# Antibody recognition of a DUF2958 protein

The target is a bacterial DUF2958 domain-containing protein.

Target sequence: MELIPTNIEQRLPPLYATEHVKLGDKIVHVKLFTPWTNWTWFVIEYNPETRICWGLVEGHETEWGYFSLDEIEAVEGRGGLRIERDIHFSVSSVRRLVEQGEIRGLV

Starting antibody Fv, numbered sequentially along each chain: VH: EVQLLQSGAELVRPGALVKLSCKASGFTFTRLAIHWVKQRPEQGLEWFGWILIYKNLAIYDPKFQGKASITADTSSNTAYLQLSSLTSEDTAVYYCAGNIPPRSLMEYWGQGTSVTVSS VL: DVLMTQTPLSLPVSLGDQASISCRSSQSFTFLGGSSFVEWYLQKPGQSPKLLIYKTSNRASGVPDRFSGSGSGTDFTLKISRVEAEDLGVYYCFQTSYELFTFGGGTKLEIK

Predicted starting complex, target first:
Amino acid sequence: MELIPTNIEQRLPPLYATEHVKLGDKIVHVKLFTPWTNWTWFVIEYNPETRICWGLVEGHETEWGYFSLDEIEAVEGRGGLRIERDIHFSVSSVRRLVEQGEIRGLV
Amino acid sequence: EVQLLQSGAELVRPGALVKLSCKASGFTFTRLAIHWVKQRPEQGLEWFGWILIYKNLAIYDPKFQGKASITADTSSNTAYLQLSSLTSEDTAVYYCAGNIPPRSLMEYWGQGTSVTVSS
Amino acid sequence: DVLMTQTPLSLPVSLGDQASISCRSSQSFTFLGGSSFVEWYLQKPGQSPKLLIYKTSNRASGVPDRFSGSGSGTDFTLKISRVEAEDLGVYYCFQTSYELFTFGGGTKLEIK
């Protein structure tokens, strides 16, 4: 599947565009996940030329960082599974995601 | 909410085969993942495999390769666990548990099916 | 496989006591910027297991706030601030950060 389709790409802020926005007010546009484990990536900013994302990686702690869409697309799990976009995910603020239990402990 | 209803208790002979069912309701079946968990008498929980329904893909702990076969039937909203070549080591309660990817694993549990392997 | 070691195996308490249960994984890892985490389940006598905590510290729906989870790396803890009779049973930690998910061995919370 296409992880960041063109219509979503067009809505994503470029890298650094939200640097002055409070952490809880930043908007997550895309949720990516591993179907074979519990790893999740929340994409806030994206550069379509370099294919670098910035956002949150949900593990034991919620970690802010850069991650490569090319690296994510290259991952293959057990049984040939690939990282997927959550097609049921609604664009949400980080604060709302914390309130819903999607993201732990950032606000 | 998702509900998981498991088939009734089984009393079987060594070497036999048994097929357990786990019927899901209250959510779109094809969006679920279904896990299988074993609990021997007076012992702890042991996860041994799951099926991603929308992929029709089952993944097993290698220790259960050849012992367990996990399948799903989307027409009946039912997941199945088949256990083969039964021995006394297979005497246990078998739970099915479900989640809606990518959320938390094993949020919804069946009531368990007791399997007793006796000579 | 990732081995999950729980301590203690049995935890006798009086009602109203605080209880603390430890879970240690044999390894942790970073995967594309993410770190390991655990879930906690309670199995009351004669019942199916029930999810209490997910992603190390998030309470599942309907779980009282006297339950709290914490931890990082390989070391994780479940705390119960005031034990009630309905809290008695066996607690399991569970990892899903690594393929082939694994339960800890369990900790029985029982009356002293």

All structures and effects of edits described here are computed predictions, not measurements.

## Heavy-chain loops at target Asn38 and His88

The first mutant carries heavy-chain Leu105→Asp in CDR-H3, where the leucine only grazes target Asn38. With this edit, predicted affinity rises sharply. The aspartate hydrogen-bonds to Asn38, heavy-chain Ser104 settles against the same residue, and light-chain Lys55 gains hydrogen bonds to target Thr40 and the Glu58 backbone. A carboxylate probably suits the asparagine's amide better than a hydrocarbon does. This mutant becomes the parent for further edits.

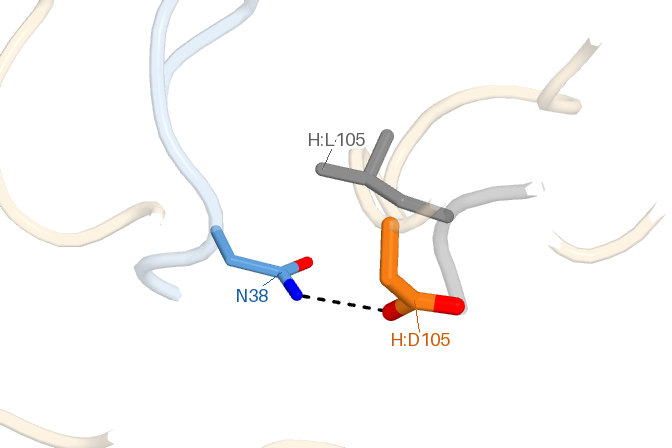
Heavy-chain Leu105→Asp beside target Asn38, with the old side chain gray, the new one orange and the target blue. Each close-up shows one of several predicted models, with close polar atoms joined by dashes; the text goes by what most predictions agree on, which may be fewer bonds.

The next mutant pairs heavy-chain Arg31→Ser with light-chain Tyr54→Asn. The CDR-H1 arginine lies against target His88 and hydrogen-bonds to it, while the framework tyrosine bonds to the backbone of target Gly101. The pair seems to hurt predicted binding badly. No reliable complex emerges. Both shorter side chains may fall short of their partners, but their effects cannot be separated.

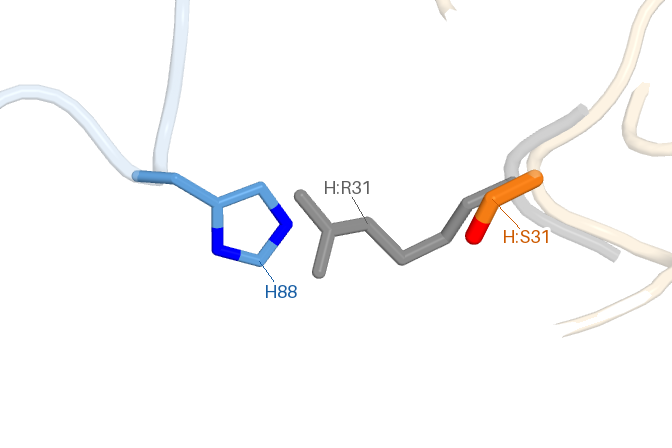
Heavy-chain Arg31→Ser beside target His88.

## CDR-L1 at target Trp39

Light-chain Gly34→Leu and Glu39→Arg come together in CDR-L1. The glycine brushes target Trp39 and Val57, and the glutamate hydrogen-bonds to target Asn38. This mutant is expected to lose affinity, so the parent stays. Leu34 now rests on target Trp39 and Trp41, while light-chain Phe31 loses both, and Arg39 only skims the target from Trp36 to Asn38. Displacement of the phenylalanine or loss of the glutamate's bond could be responsible.

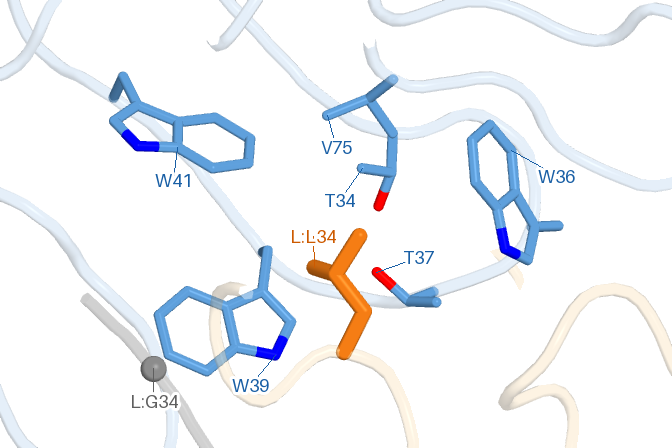
Light-chain Gly34→Leu near target Trp39, Trp41 and Val75, with the parent laid onto the new pose.

## The CDR3 loops at target Phe33 and Arg78

Heavy-chain Pro101→Glu replaces a CDR-H3 proline that sits against target Phe33. Modelled binding worsens greatly, and the antibody can no longer be placed with confidence. A charged, flexible side chain is probably a poor substitute for a compact nonpolar ring beside an aromatic one.

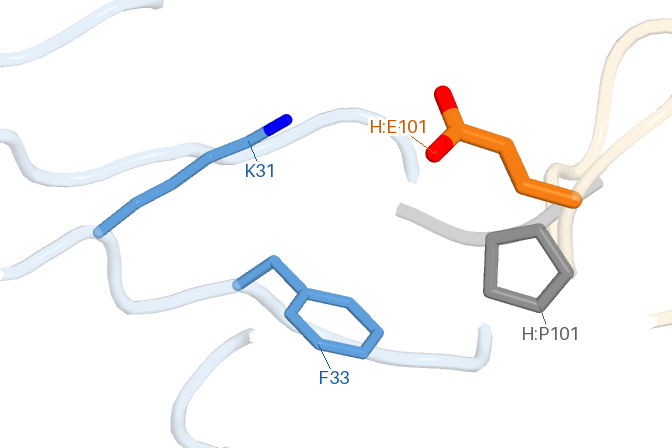
Heavy-chain Pro101→Glu beside target Lys31 and Phe33.

Another mutant combines heavy-chain Pro101→Arg, at that same Phe33 contact, with heavy-chain Tyr54→His. The CDR-H2 tyrosine touches target Glu84 and hydrogen-bonds to it. Computed binding comes out far weaker than the parent's. Neither new residue keeps a steady contact, and heavy-chain Leu52 leaves target Leu81. The result fits a dislike of charge at position 101, although the histidine may share the blame.

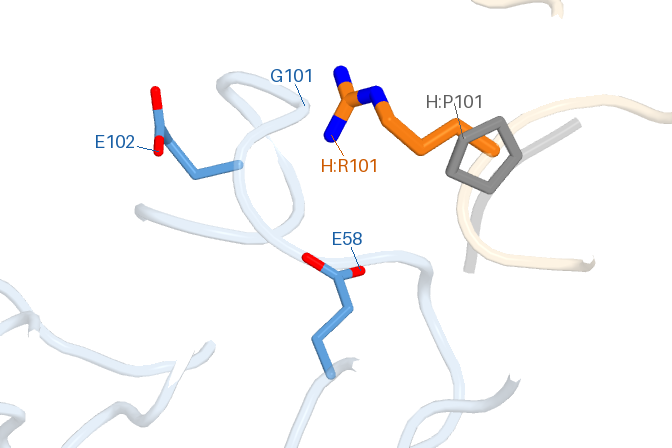
Heavy-chain Pro101→Arg near target Glu58, Gly101 and Glu102, with the parent laid onto the new pose.

Heavy-chain Pro102→Thr alters the adjacent proline, which nestles among target Lys31, Phe33 and Asp86. Predicted affinity sinks far below the parent's. Threonine keeps these contacts and adds a hydrogen bond to Lys31, but heavy-chain Pro101 loses Phe33, and heavy-chain Ser104 loses contacts with target Thr37 and Asn38. Proline's restricted backbone probably holds the loop in shape for its neighbors.

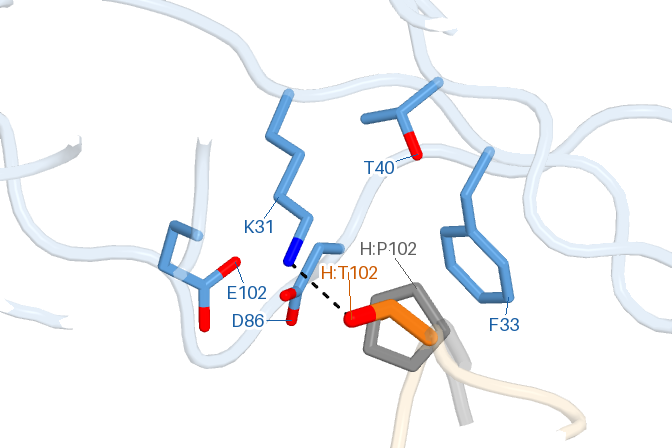
Heavy-chain Pro102→Thr among target Lys31, Phe33 and Asp86.

In CDR-L3, light-chain Glu99→Leu replaces a residue that touches target Trp36 and holds target Arg78 through packing, a salt bridge and a hydrogen bond to its backbone. Should the antibody carry this edit, its affinity is predicted to fall steeply. The resulting pose is uncertain, but leucine can make neither polar interaction with its side chain, which likely explains the loss.

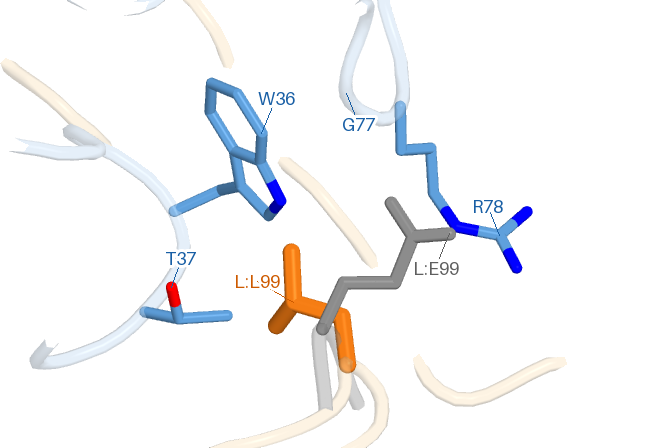
Light-chain Glu99→Leu near target Trp36 and Arg78, with the mutant laid onto the parent's pose.

## CDR-L2 at target Arg104

Light-chain Asn58→Ser arrives with light-chain Ser97→Asp. The CDR-L2 asparagine leans on target Arg104, and the CDR-L3 serine touches target Trp39, bonding to it through its own backbone. The pair seems to help predicted binding, and both edits enter the parent. Ser58 hydrogen-bonds to Arg104, whereas Asp97 has no stable target partner. Heavy-chain Ser104 and light-chain Phe31 gain contact with target Trp36, while some other contacts lapse. Neither edit can be credited alone.

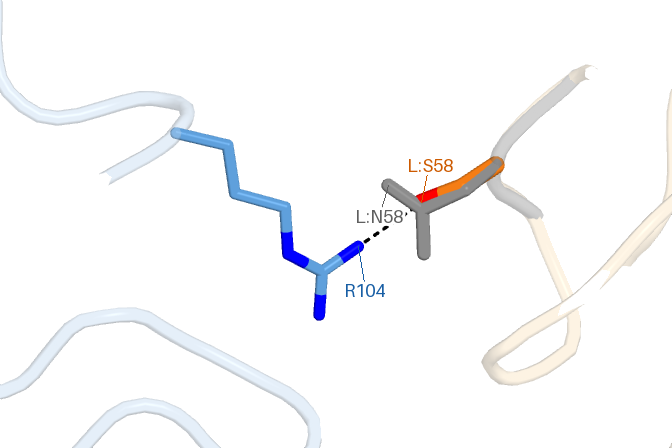
Light-chain Asn58→Ser beside target Arg104, with the previous parent laid onto the new pose.

Light-chain Ser58→Gly then removes the hydroxyl that bonds to target Arg104. Predicted affinity stays about level with the parent's, and serine is retained. Glycine makes no lasting contact, but light-chain Tyr54 picks up a hydrogen bond to Arg104. The serine's bond thus appears either minor or replaceable.

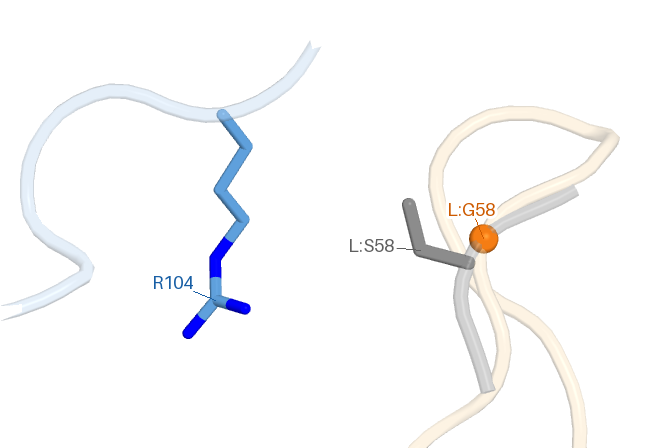
Light-chain Ser58→Gly beside target Arg104.

## Heavy-chain loops at target Phe33 and Glu84

Heavy-chain Pro102→Leu returns to the proline lodged against target Lys31, Phe33 and Asp86. This mutant is expected to lose much of the parent's affinity. It yields no dependable pose. Since neither polar threonine nor nonpolar leucine serves, the requirement is probably proline's shape and rigidity.

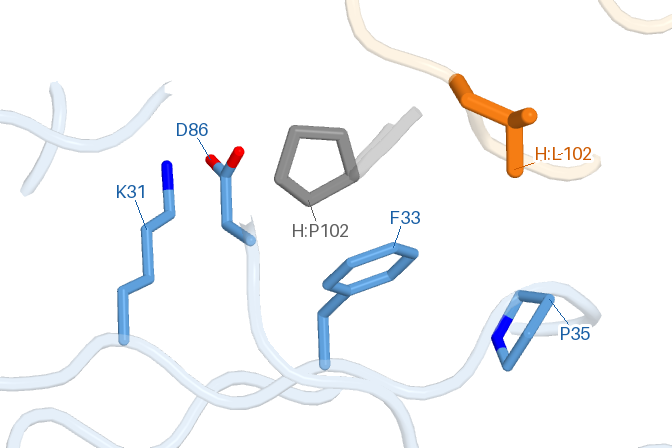
Heavy-chain Pro102→Leu near target Lys31, Phe33 and Asp86, with the mutant laid onto the parent's pose.

Heavy-chain Lys55→Gly removes a CDR-H2 side chain that forms a salt bridge with target Glu84. Modelled binding worsens severely, and no trustworthy complex is found. The missing charge pair is the likely cause, though glycine may also loosen the loop.

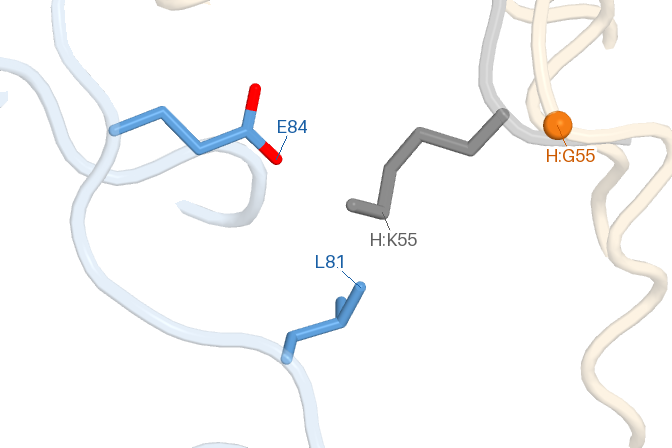
Heavy-chain Lys55→Gly near target Leu81 and Glu84, with the mutant laid onto the parent's pose.

Heavy-chain Tyr54→Ile changes the tyrosine bonded to target Glu84, this time alone. Computed binding comes out weaker than the parent's. Isoleucine finds no steady partner, and light-chain Ser35 loses its backbone bond to target His60. As histidine also failed to hold Glu84, the contact probably needs tyrosine's long reach and terminal hydroxyl.

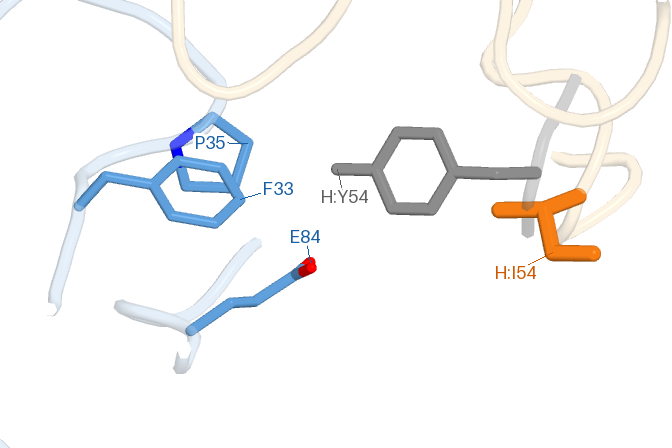
Heavy-chain Tyr54→Ile near target Phe33, Pro35 and Glu84.

## Light-chain loops around target Trp39 and His60

Light-chain Phe37→Leu edits a CDR-L1 residue lying against target Asn38, Trp39, Gly59 and His60. Predicted affinity rises above the parent's, and the edit is carried forward. Leucine keeps all these contacts. Light-chain Leu32 reaches target Val75, heavy-chain Ser104 bonds to the Asn38 backbone, and His60 trades its backbone partner from light-chain Ser35 to light-chain Gly71. The smaller side chain may let the surrounding surfaces settle closer.

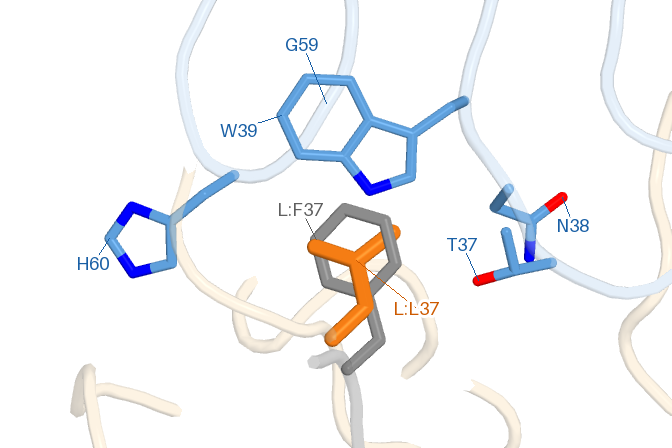
Light-chain Phe37→Leu among target Asn38, Trp39, Gly59 and His60.

Light-chain Phe31→Met is paired with light-chain Phe101→Asp. Phe31 fills a largely hydrophobic patch of target Thr34, Trp36, Trp39, Trp41 and Val75, while Phe101 in CDR-L3 touches target Trp36 and Arg78. Should the antibody carry both, its affinity is predicted to hold roughly steady, so the parent stays. Methionine covers the patch except for Trp36, and aspartate exchanges packing for a salt bridge with Arg78. Gains and losses may cancel.

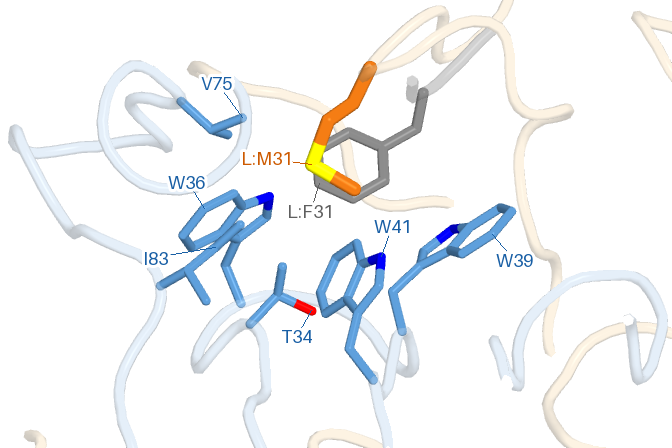
Light-chain Phe31→Met among target Thr34, Trp36, Trp39, Trp41 and Val75.

Light-chain Ser36→Ala alters a CDR-L1 residue with no consistent target contact. The edit seems to hurt predicted binding and is not kept. The alanine's backbone gains a hydrogen bond to target His60, so the contacts do not explain the loss.

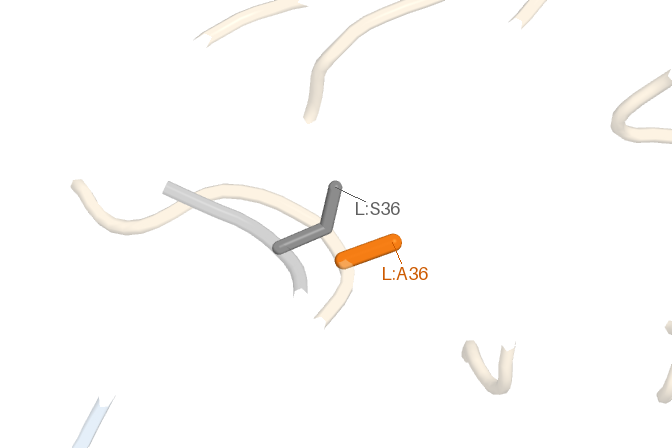
Light-chain Ser36→Ala, with no target residue close enough to draw.

## The interface as a whole

The best design carries heavy-chain Leu105→Asp and light-chain Phe37→Leu, Asn58→Ser and Ser97→Asp. Its interface is modelled with confidence, and its predicted binding is far better than that of the starting antibody.

Final sequence: VH: EVQLLQSGAELVRPGALVKLSCKASGFTFTRLAIHWVKQRPEQGLEWFGWILIYKNLAIYDPKFQGKASITADTSSNTAYLQLSSLTSEDTAVYYCAGNIPPRSDMEYWGQGTSVTVSS VL: DVLMTQTPLSLPVSLGDQASISCRSSQSFTFLGGSSLVEWYLQKPGQSPKLLIYKTSSRASGVPDRFSGSGSGTDFTLKISRVEAEDLGVYYCFQTDYELFTFGGGTKLEIK

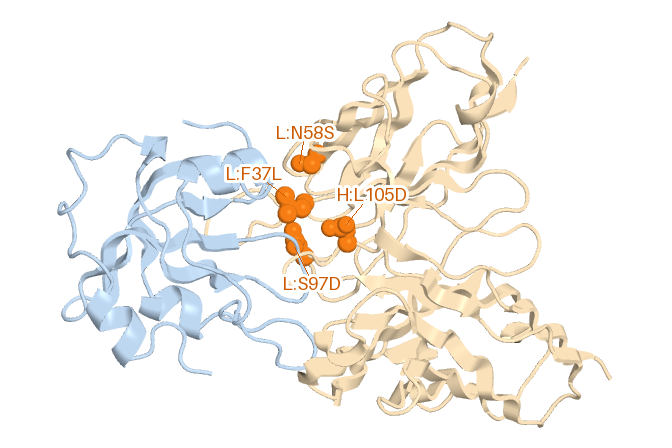
The final complex, with the target pale blue, the antibody pale orange and side chains that differ from the start as orange spheres.

The predictions favor matched partners for the target's polar residues: aspartate at heavy-chain 105 for Asn38, tyrosine and lysine at heavy-chain 54 and 55 for Glu84, and glutamate at light-chain 99 for Arg78. Against target Phe33, they favor prolines at heavy-chain 101 and 102. Around target Trp39, they favor hydrophobic side chains at light-chain 31 and 37, with leucine preferred to phenylalanine at 37.

Evidence from paired edits is less certain. It supports light-chain Ser58 with Asp97, although position 58 also accepts glycine, and suggests keeping heavy-chain Arg31 and light-chain Gly34, Glu39 and Tyr54.

The predictions disfavor replacing the CDR-H3 prolines, stripping target Glu84 or Arg78 of polar partners, and removing the hydroxyl of light-chain Ser36. A new contact is of doubtful value when it costs neighboring residues theirs.